The target was a DUF493 domain-containing protein from Gammaproteobacteria, possibly just one domain of it, and the binder was a 125-residue nanobody. The structures and binding effects described here were all computed, and none was measured.

Target: MHLNEELWEFPCEFPLKVMGPSEAPLQTIFGAIINKYLPEFDPSTLGIKKSRTGKHQSVTATLWVTDKKQVLGLYEDLAAHQENSSDISLVL

Starting nanobody: QVQLVESGGGLVQAGGSLRLACIASGRTDSLQVMAWFRQAPGKEREFVAAIVLEVGAAYYGESVKGRFTISRDNAKNTVYLQMNRLKPEDTAVYFCAAQRSLLGALAFPENYDFWGQGTQVTVSS

Predicted complex (target, then binder):
């Protein structure tokens, strides 16, 4: 039994959520990062929700990924944005 | 089968620093993400930081961003948590955790397959 191979069955769905201040251009930022790895993805399909107070937002994608490099690239680029700006406060 | 062992906890004055280490042993080639969680008495377990081992991408909880740094040394199967500008509110048991999946949400404890025993960090005012 090869457990590592069973955990990485591509293609598969990859759910990903980012959070940040409501005034941040999160849909644009997240959409651009996704399109770098998934050029056919339509950013208008991103689900946007506001917090109860309206001060924060979350943007959710369910991505269809075809290999590990896409997932690693998404994580790497999102971490860089979180480090370099206040626009992304949390990645889920 | 993976074992995680934390070290580096202790007592420190507010404004001080500590460095935690978590050494993984066993079938560590299956691990994709390692993380730190913490739990203070009477509170729920809180996400602190995570690192995607293959690429070194690091993520932080809102309360520690800018003060804590997670890093890894894959040759030693070790992750570190550098904790700077410590506050009394950082007092907790700190747990190392690891998951075999890149597809599980990083901040949710239920997605982590392996856990350490925890190390106490106490920050005095």

The target's site combined a helical face (including Lys68, Val71, Leu72, Tyr75, Glu76, Ala79 and Gln82), strands (Cys12, Phe14 and Ser89 to Leu92) and nearby residues such as Glu5 and Phe10. Numbering runs sequentially along each chain, without an antibody scheme. Each mutant was made from the best nanobody so far, called the parent, and compared with it.

## Mutant 1: positions 32 and 59

Glutamine 32 went to aspartate and tyrosine 59 to valine. In CDR1, Gln32 had touched target Trp8 and hydrogen-bonded to Lys68. In CDR2, Tyr59 had contacted target Tyr75, Leu78, Ala79 and Val91 and hydrogen-bonded to Tyr75's backbone. The pair was predicted to be severely damaging, with no reliable binding pose. Both replacements were shorter and may have fallen short of their partners.

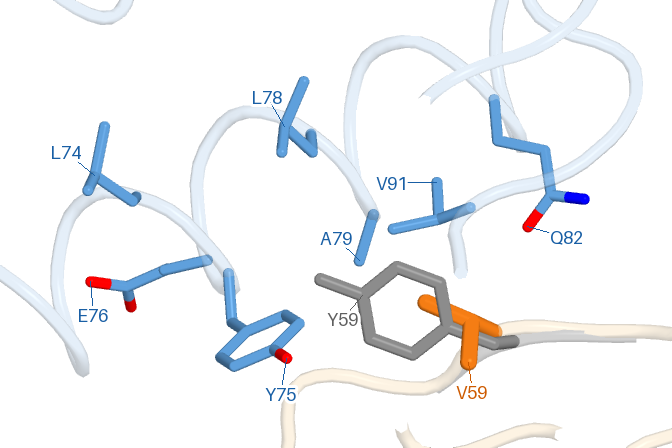
Tyrosine 59 to valine near Tyr75, Ala79 and Val91, with the old side chain gray, the new one orange and target residues blue. Dashes in these pictures mark polar contacts in a single prediction; the discussion ignores those that don't recur across predictions.

## Mutant 2: positions 55, 100 and 108

Valine 55 became isoleucine in CDR2, while arginine 100 became valine and phenylalanine 108 glutamate in CDR3. They had touched target Leu72 and Glu76, Leu7, and (faintly) Leu92, respectively. The model predicted a damaging effect. Ile55 and Val100 kept the old partners and Glu108 had none, so the contacts explained little.

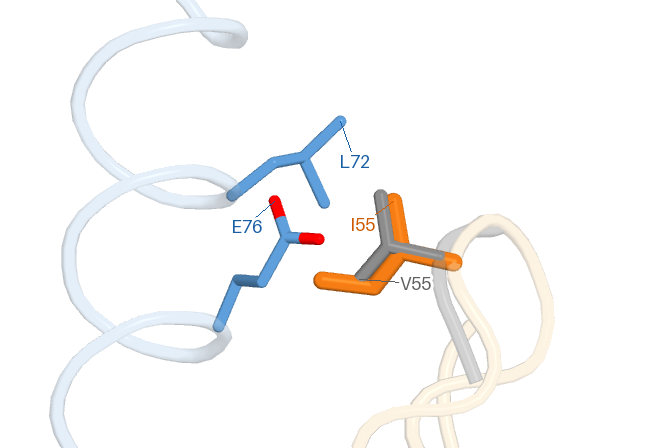
Valine 55 to isoleucine beside target Leu72 and Glu76.

## Mutant 3: positions 52, 55 and 59

This mutant changed valine 52 to methionine, valine 55 to tryptophan and tyrosine 59 to leucine. All three had rested on the target helix, Val52 against Tyr75. The combination was predicted to be very damaging, and docking became uncertain. Extra bulk at 52 and 55 may have crowded the helix.

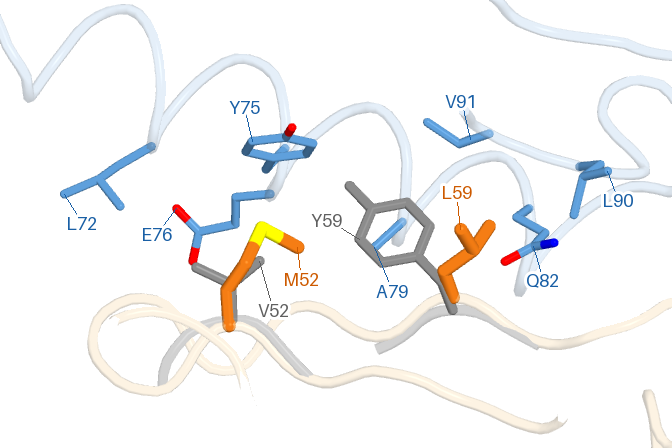
Tyrosine 59 to leucine and valine 52 to methionine, overlaid on the parent's pose near target Tyr75 and Val91.

## Mutant 4: positions 59, 100 and 102

Tyrosine 59 went to arginine, arginine 100 to proline and leucine 102 to isoleucine. Tyr59 and Arg100 had the contacts described above, while Leu102 in CDR3 had touched target Trp8, Lys68, Val71, Leu72 and Tyr75. Predicted to be heavily damaging, the set gave no dependable complex. Charge in a nonpolar patch or a proline-constrained CDR3 could have been responsible.

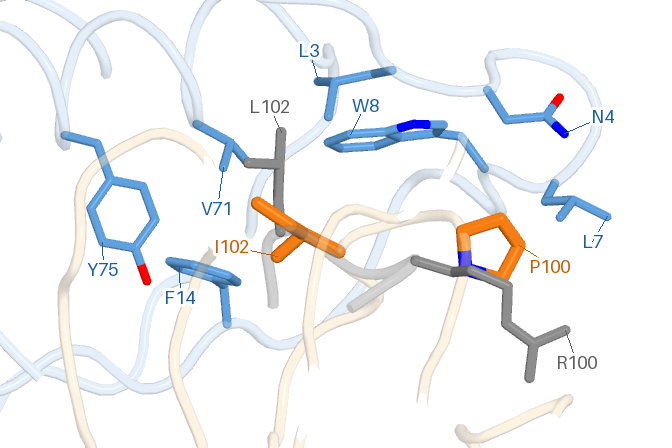
Leucine 102 to isoleucine and arginine 100 to proline near target Leu7, Trp8 and Val71.

## Mutant 5: positions 57, 106 and 108

Alanine 57 and phenylalanine 108 each became asparagine, and leucine 106 became methionine. Ala57 had grazed target Tyr75, Glu76 and Ala79, Leu106 had leaned on Tyr75, and Phe108 had brushed Leu92. This was predicted to be strongly damaging, leaving the pose unresolved. Asparagine may have been too large at 57 or too polar at 108.

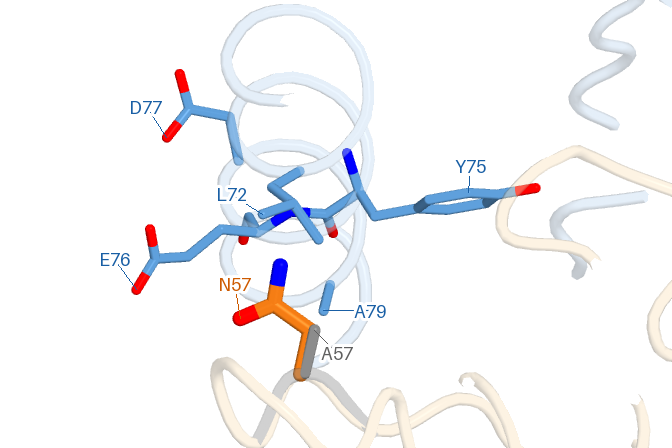
Alanine 57 to asparagine, overlaid on the parent's pose near target Tyr75, Glu76 and Ala79.

## Mutant 6: position 102

Leucine 102, nestled between target Trp8 and the helix, went to methionine. The mutation was predicted to be tolerated, with no clear gain. Met102 lost Trp8 but kept the helix contacts, including a backbone hydrogen bond to Tyr75. Another similarly sized hydrophobic residue apparently served equally well.

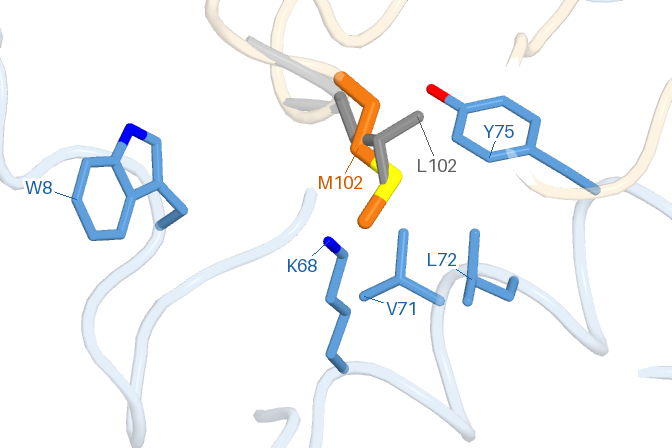
Leucine 102 to methionine near target Trp8, Val71, Leu72 and Tyr75.

## Mutant 7: position 29

Aspartate 29, a CDR1 residue without lasting target contacts, became serine. The prediction was neutral and the parent stayed. Ser29 found no partner either, which probably explains the indifference.

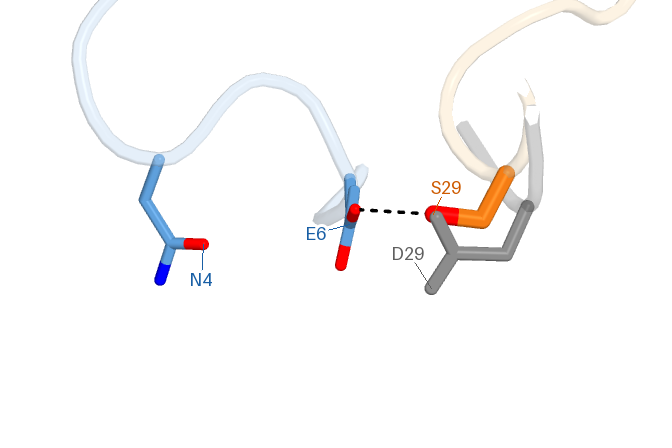
Aspartate 29 to serine near target Asn4 and Glu6.

## Mutant 8: positions 58, 102 and 107

Alanine 58 went to proline, leucine 102 to isoleucine and alanine 107 to isoleucine. Ala58 had skimmed target Ala79 and Gln82, Leu102 had sat against Trp8 and the helix, and Ala107 had scarcely reached Leu92. Together they were predicted to be advantageous, making this the parent.

Ile107 now packed against target Leu92, Ile102 kept Val71, Leu72 and Tyr75, and Pro58 remained peripheral. Nanobody Tyr59 gained a hydrogen bond to Ala79's backbone, and Leu103 reached Phe10. Better hydrophobic coverage or a stiffer CDR2 may have helped, though no mutation could be credited individually.

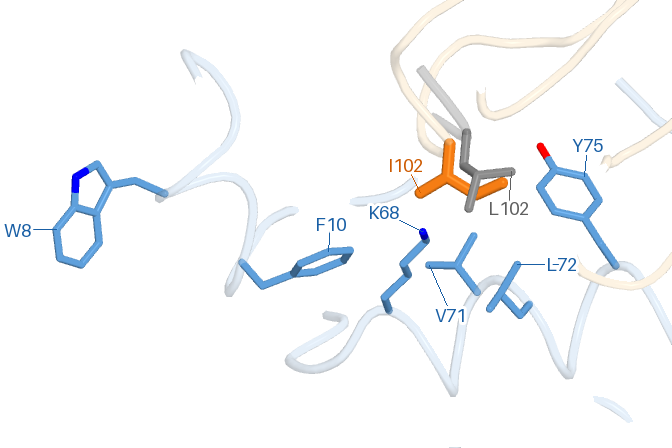
Leucine 102 to isoleucine near target Val71, Leu72 and Tyr75.

## Mutant 9: positions 55, 103 and 107

Valine 55 became proline, leucine 103 methionine and isoleucine 107 tyrosine. Val55 had touched target Leu72 and Glu76; Leu103 had touched Glu9, Phe10, Cys12 and Phe14; and Ile107 had touched Leu92. A severely damaging effect was predicted, without a trustworthy pose. Proline may have distorted CDR2, or tyrosine overfilled its space.

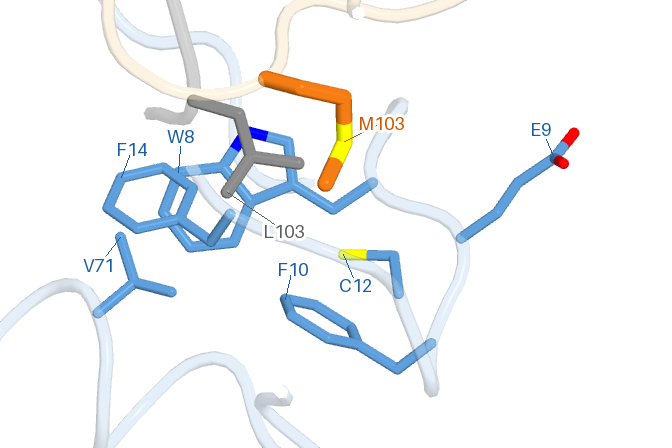
Leucine 103 to methionine near target Phe10, Cys12 and Phe14.

## Mutant 10: positions 103 and 105

Leucine 103, lying on the target's Phe10 and Phe14 patch, went to isoleucine, and alanine 105, just brushing Leu92, went to serine. The pair was predicted to be advantageous and was carried forward. Ile103 kept Phe10, Cys12 and Phe14 but left Glu9, while Ser105 stayed marginal. Isoleucine's branching may have suited the patch, but the contacts offered no clear explanation.

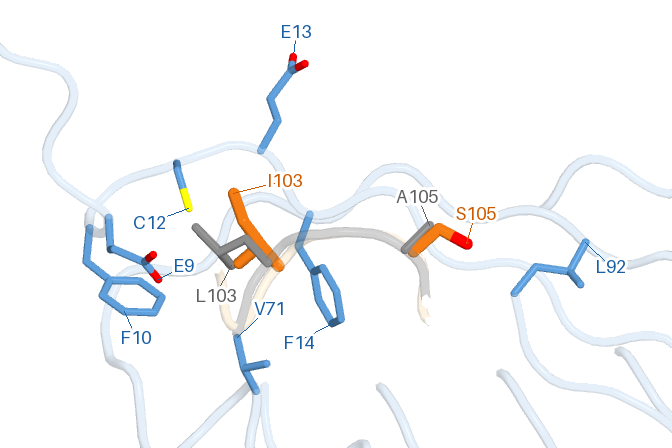
Leucine 103 to isoleucine and alanine 105 to serine near target Phe10, Phe14 and Leu92.

## Mutant 11: positions 52, 59 and 102

Valine 52 went to methionine, tyrosine 59 to lysine and isoleucine 102 to methionine. The first two had shared target Tyr75, and Ile102 had touched Val71 and Leu72. The trio was predicted to be very damaging, with no convincing placement. Since Met102 had been tolerated earlier, suspicion fell on bulk at 52 or charge at 59.

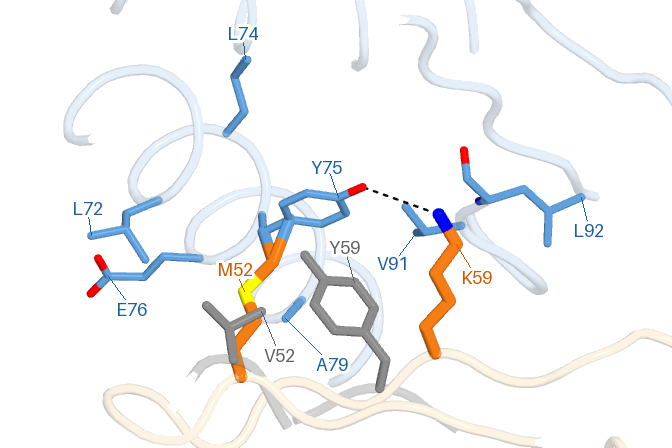
Tyrosine 59 to lysine and valine 52 to methionine near target Tyr75, Ala79 and Val91.

## Mutant 12: position 59

Tyrosine 59 alone became arginine. It had covered target Tyr75, Leu78, Ala79 and Val91, with hydrogen bonds to the helix backbone. This was predicted to be severely damaging, and no reliable pose emerged. Burying a positive charge among nonpolar residues was the likely cost.

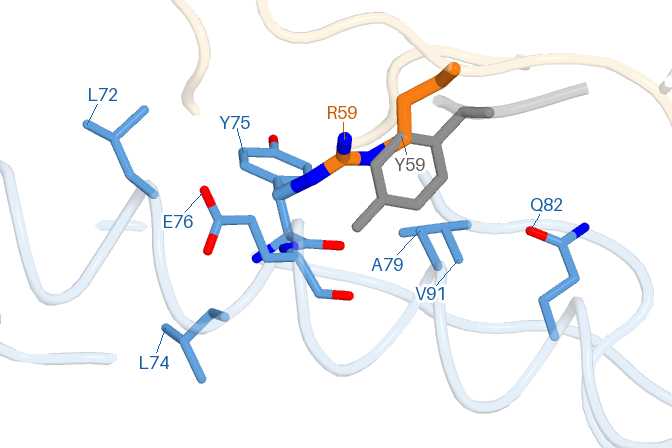
Tyrosine 59 to arginine near target Tyr75, Ala79 and Val91.

## Mutant 13: position 59

Tyrosine 59, with those same contacts, went to leucine. The change was predicted to be advantageous and gave the next parent. Leu59 packed against target Tyr75, Ala79 and Val91, without the hydrogen bonds. Nonpolar fit therefore seemed to matter more than those bonds. Mutant 3, which also carried Leu59, had probably suffered from its other mutations or its older background.

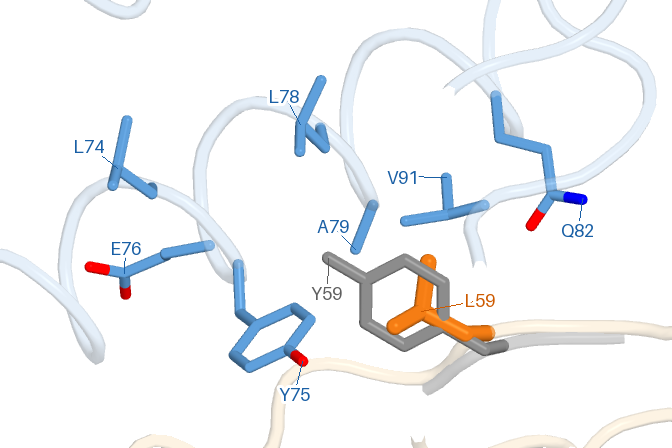
Tyrosine 59 to leucine near target Tyr75, Ala79 and Val91.

## Mutant 14: position 58

Proline 58, in slight contact with target Ala79, Gln82 and Glu83, became valine. The swap was predicted to be damaging. Val58 made the same faint contacts, but nanobody Ile107 lost target Leu90. Proline may have acted indirectly, by holding the backbone in shape.

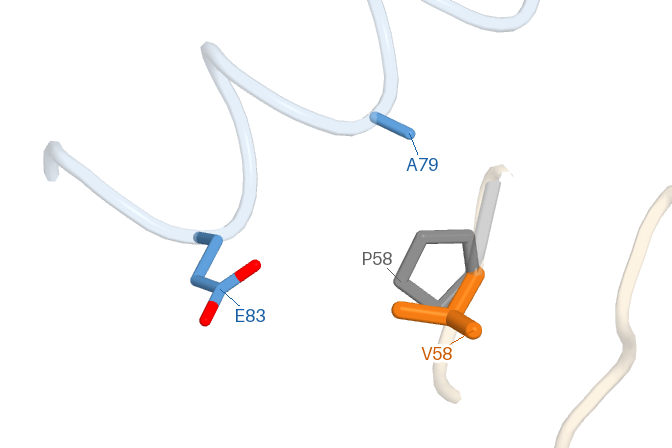
Proline 58 to valine near target Ala79 and Glu83.

## Mutant 15: positions 30 and 101

Serine 30 in CDR1 went to isoleucine and serine 101 in CDR3 to asparagine. Neither had consistently touched the target. The predicted effect was strongly damaging. Ile30 stayed free, while Asn101 hydrogen-bonded to target Trp8 and Asn4's backbone. However, nanobody Gln32 lost its bond to Lys68, Val55 lost Leu72 and Ile103 lost Phe10, suggesting a shifted interface.

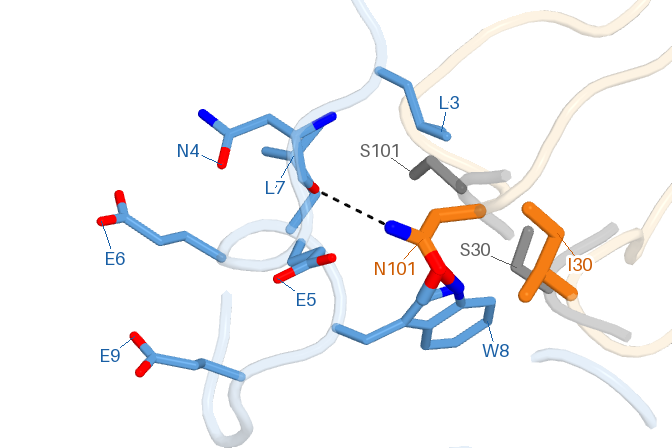
Serine 101 to asparagine and serine 30 to isoleucine near target Asn4 and Trp8.

## Mutant 16: positions 58 and 101

Proline 58, at the edge of the target helix, reverted to alanine, and the unengaged serine 101 became asparagine. This too was predicted to be very damaging. Asn101 bonded to target Trp8, but Gln32 again lost Lys68, and Ile103 lost Phe10 and Cys12. The recurring pattern pointed toward asparagine.

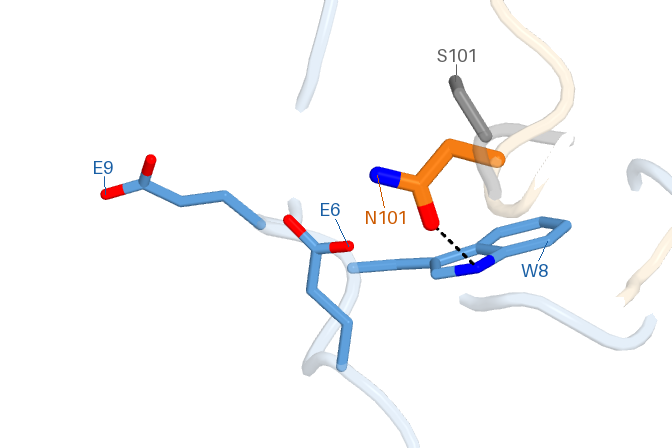
Serine 101 to asparagine near target Glu6, Trp8 and Glu9.

## Mutant 17: position 101

Serine 101, which had no steady partner, went to asparagine by itself. Even alone it was predicted to be severely damaging. Asn101 and Ile102 both touched target Trp8, while Gln32 and Ile103 suffered the same losses as in mutant 16. The larger side chain probably displaced CDR3, gaining contacts at the expense of more useful ones.

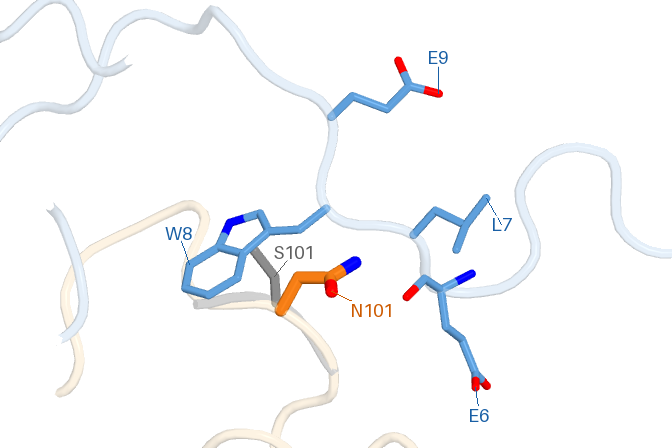
Serine 101 to asparagine near target Leu7 and Trp8.

## Mutant 18: positions 52, 100 and 106

Valine 52 became leucine, arginine 100 lysine and leucine 106 isoleucine. Val52 and Leu106 had touched target Tyr75, and Arg100 by now formed a salt bridge with Glu5. These conservative mutations were predicted to be damaging. Leu52 kept Tyr75, but Ile106 only grazed it and Lys100 lost the salt bridge. Either loss could have mattered.

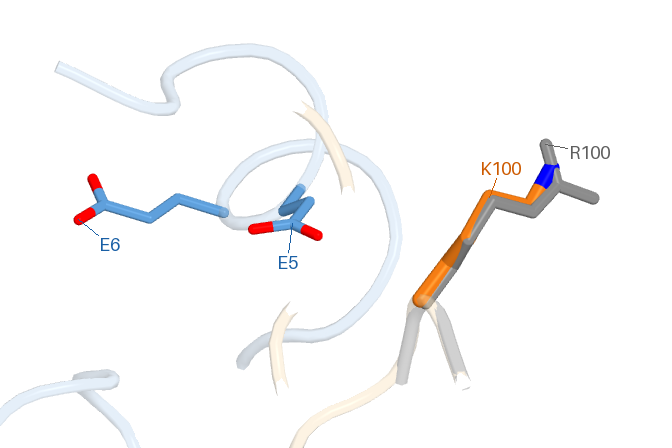
Arginine 100 to lysine near target Glu5 and Glu6.

## Mutant 19: position 29

Aspartate 29, still without a target partner, went to serine on the current parent. It was predicted to be tolerated, with essentially no change, and was not kept. Ser29 again appeared to lie outside the interface.

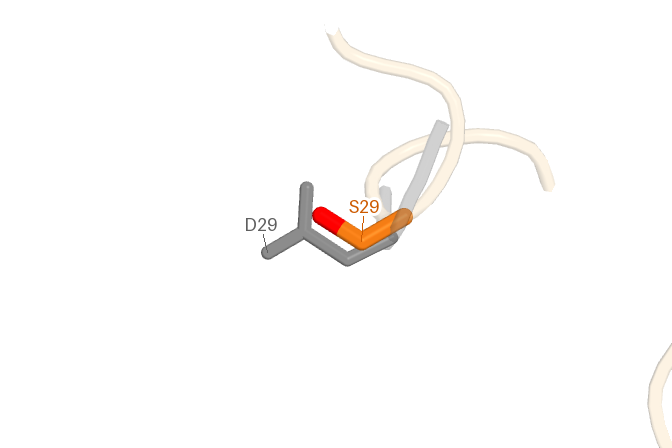
Aspartate 29 to serine, with no target residue close enough to draw.

## What the predictions favored

The best design was mutant 13, carrying Pro58, Leu59, Ile102, Ile103, Ser105 and Ile107. It was predicted to bind far better than the starting nanobody, with a confidently modelled interface.

Final nanobody: QVQLVESGGGLVQAGGSLRLACIASGRTDSLQVMAWFRQAPGKEREFVAAIVLEVGAPLYGESVKGRFTISRDNAKNTVYLQMNRLKPEDTAVYFCAAQRSIIGSLIFPENYDFWGQGTQVTVSS

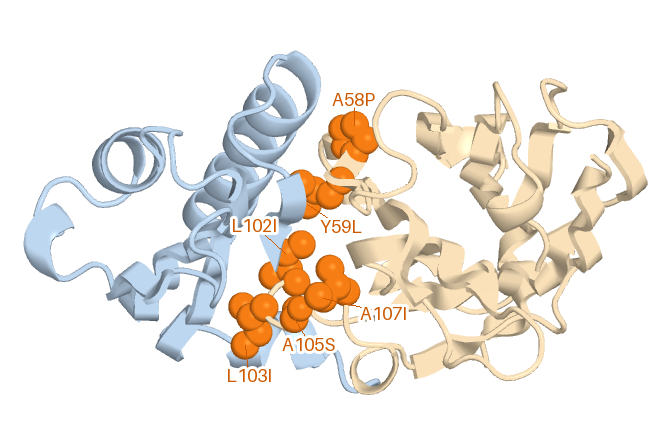
The final complex, with the target pale blue, the nanobody pale orange and mutated side chains as orange spheres.

The predictions favored medium-sized hydrophobic side chains across the site. Nanobody Val52, Leu59 and Leu106 surrounded target Tyr75, while Val55 and Ile102 covered Leu72. Ile103 sat on Phe10, Cys12 and Phe14, and Ile107 on Leu90 and Leu92. Of the gains, only Leu59 was isolated, although proline also outperformed valine at 58.

Polar partners lined the rim: nanobody Gln32 and Glu54 met target Lys68, Arg100 paired with Glu5, and Lys65 and the backbone of Tyr60 bonded to Gln82. Their individual importance was not tested.

The clearest things to avoid were positive charge at 59 and replacing the small serine at 101 with asparagine. Larger residues at 52 and 55 also appeared only in poorer mutants, always alongside other mutations.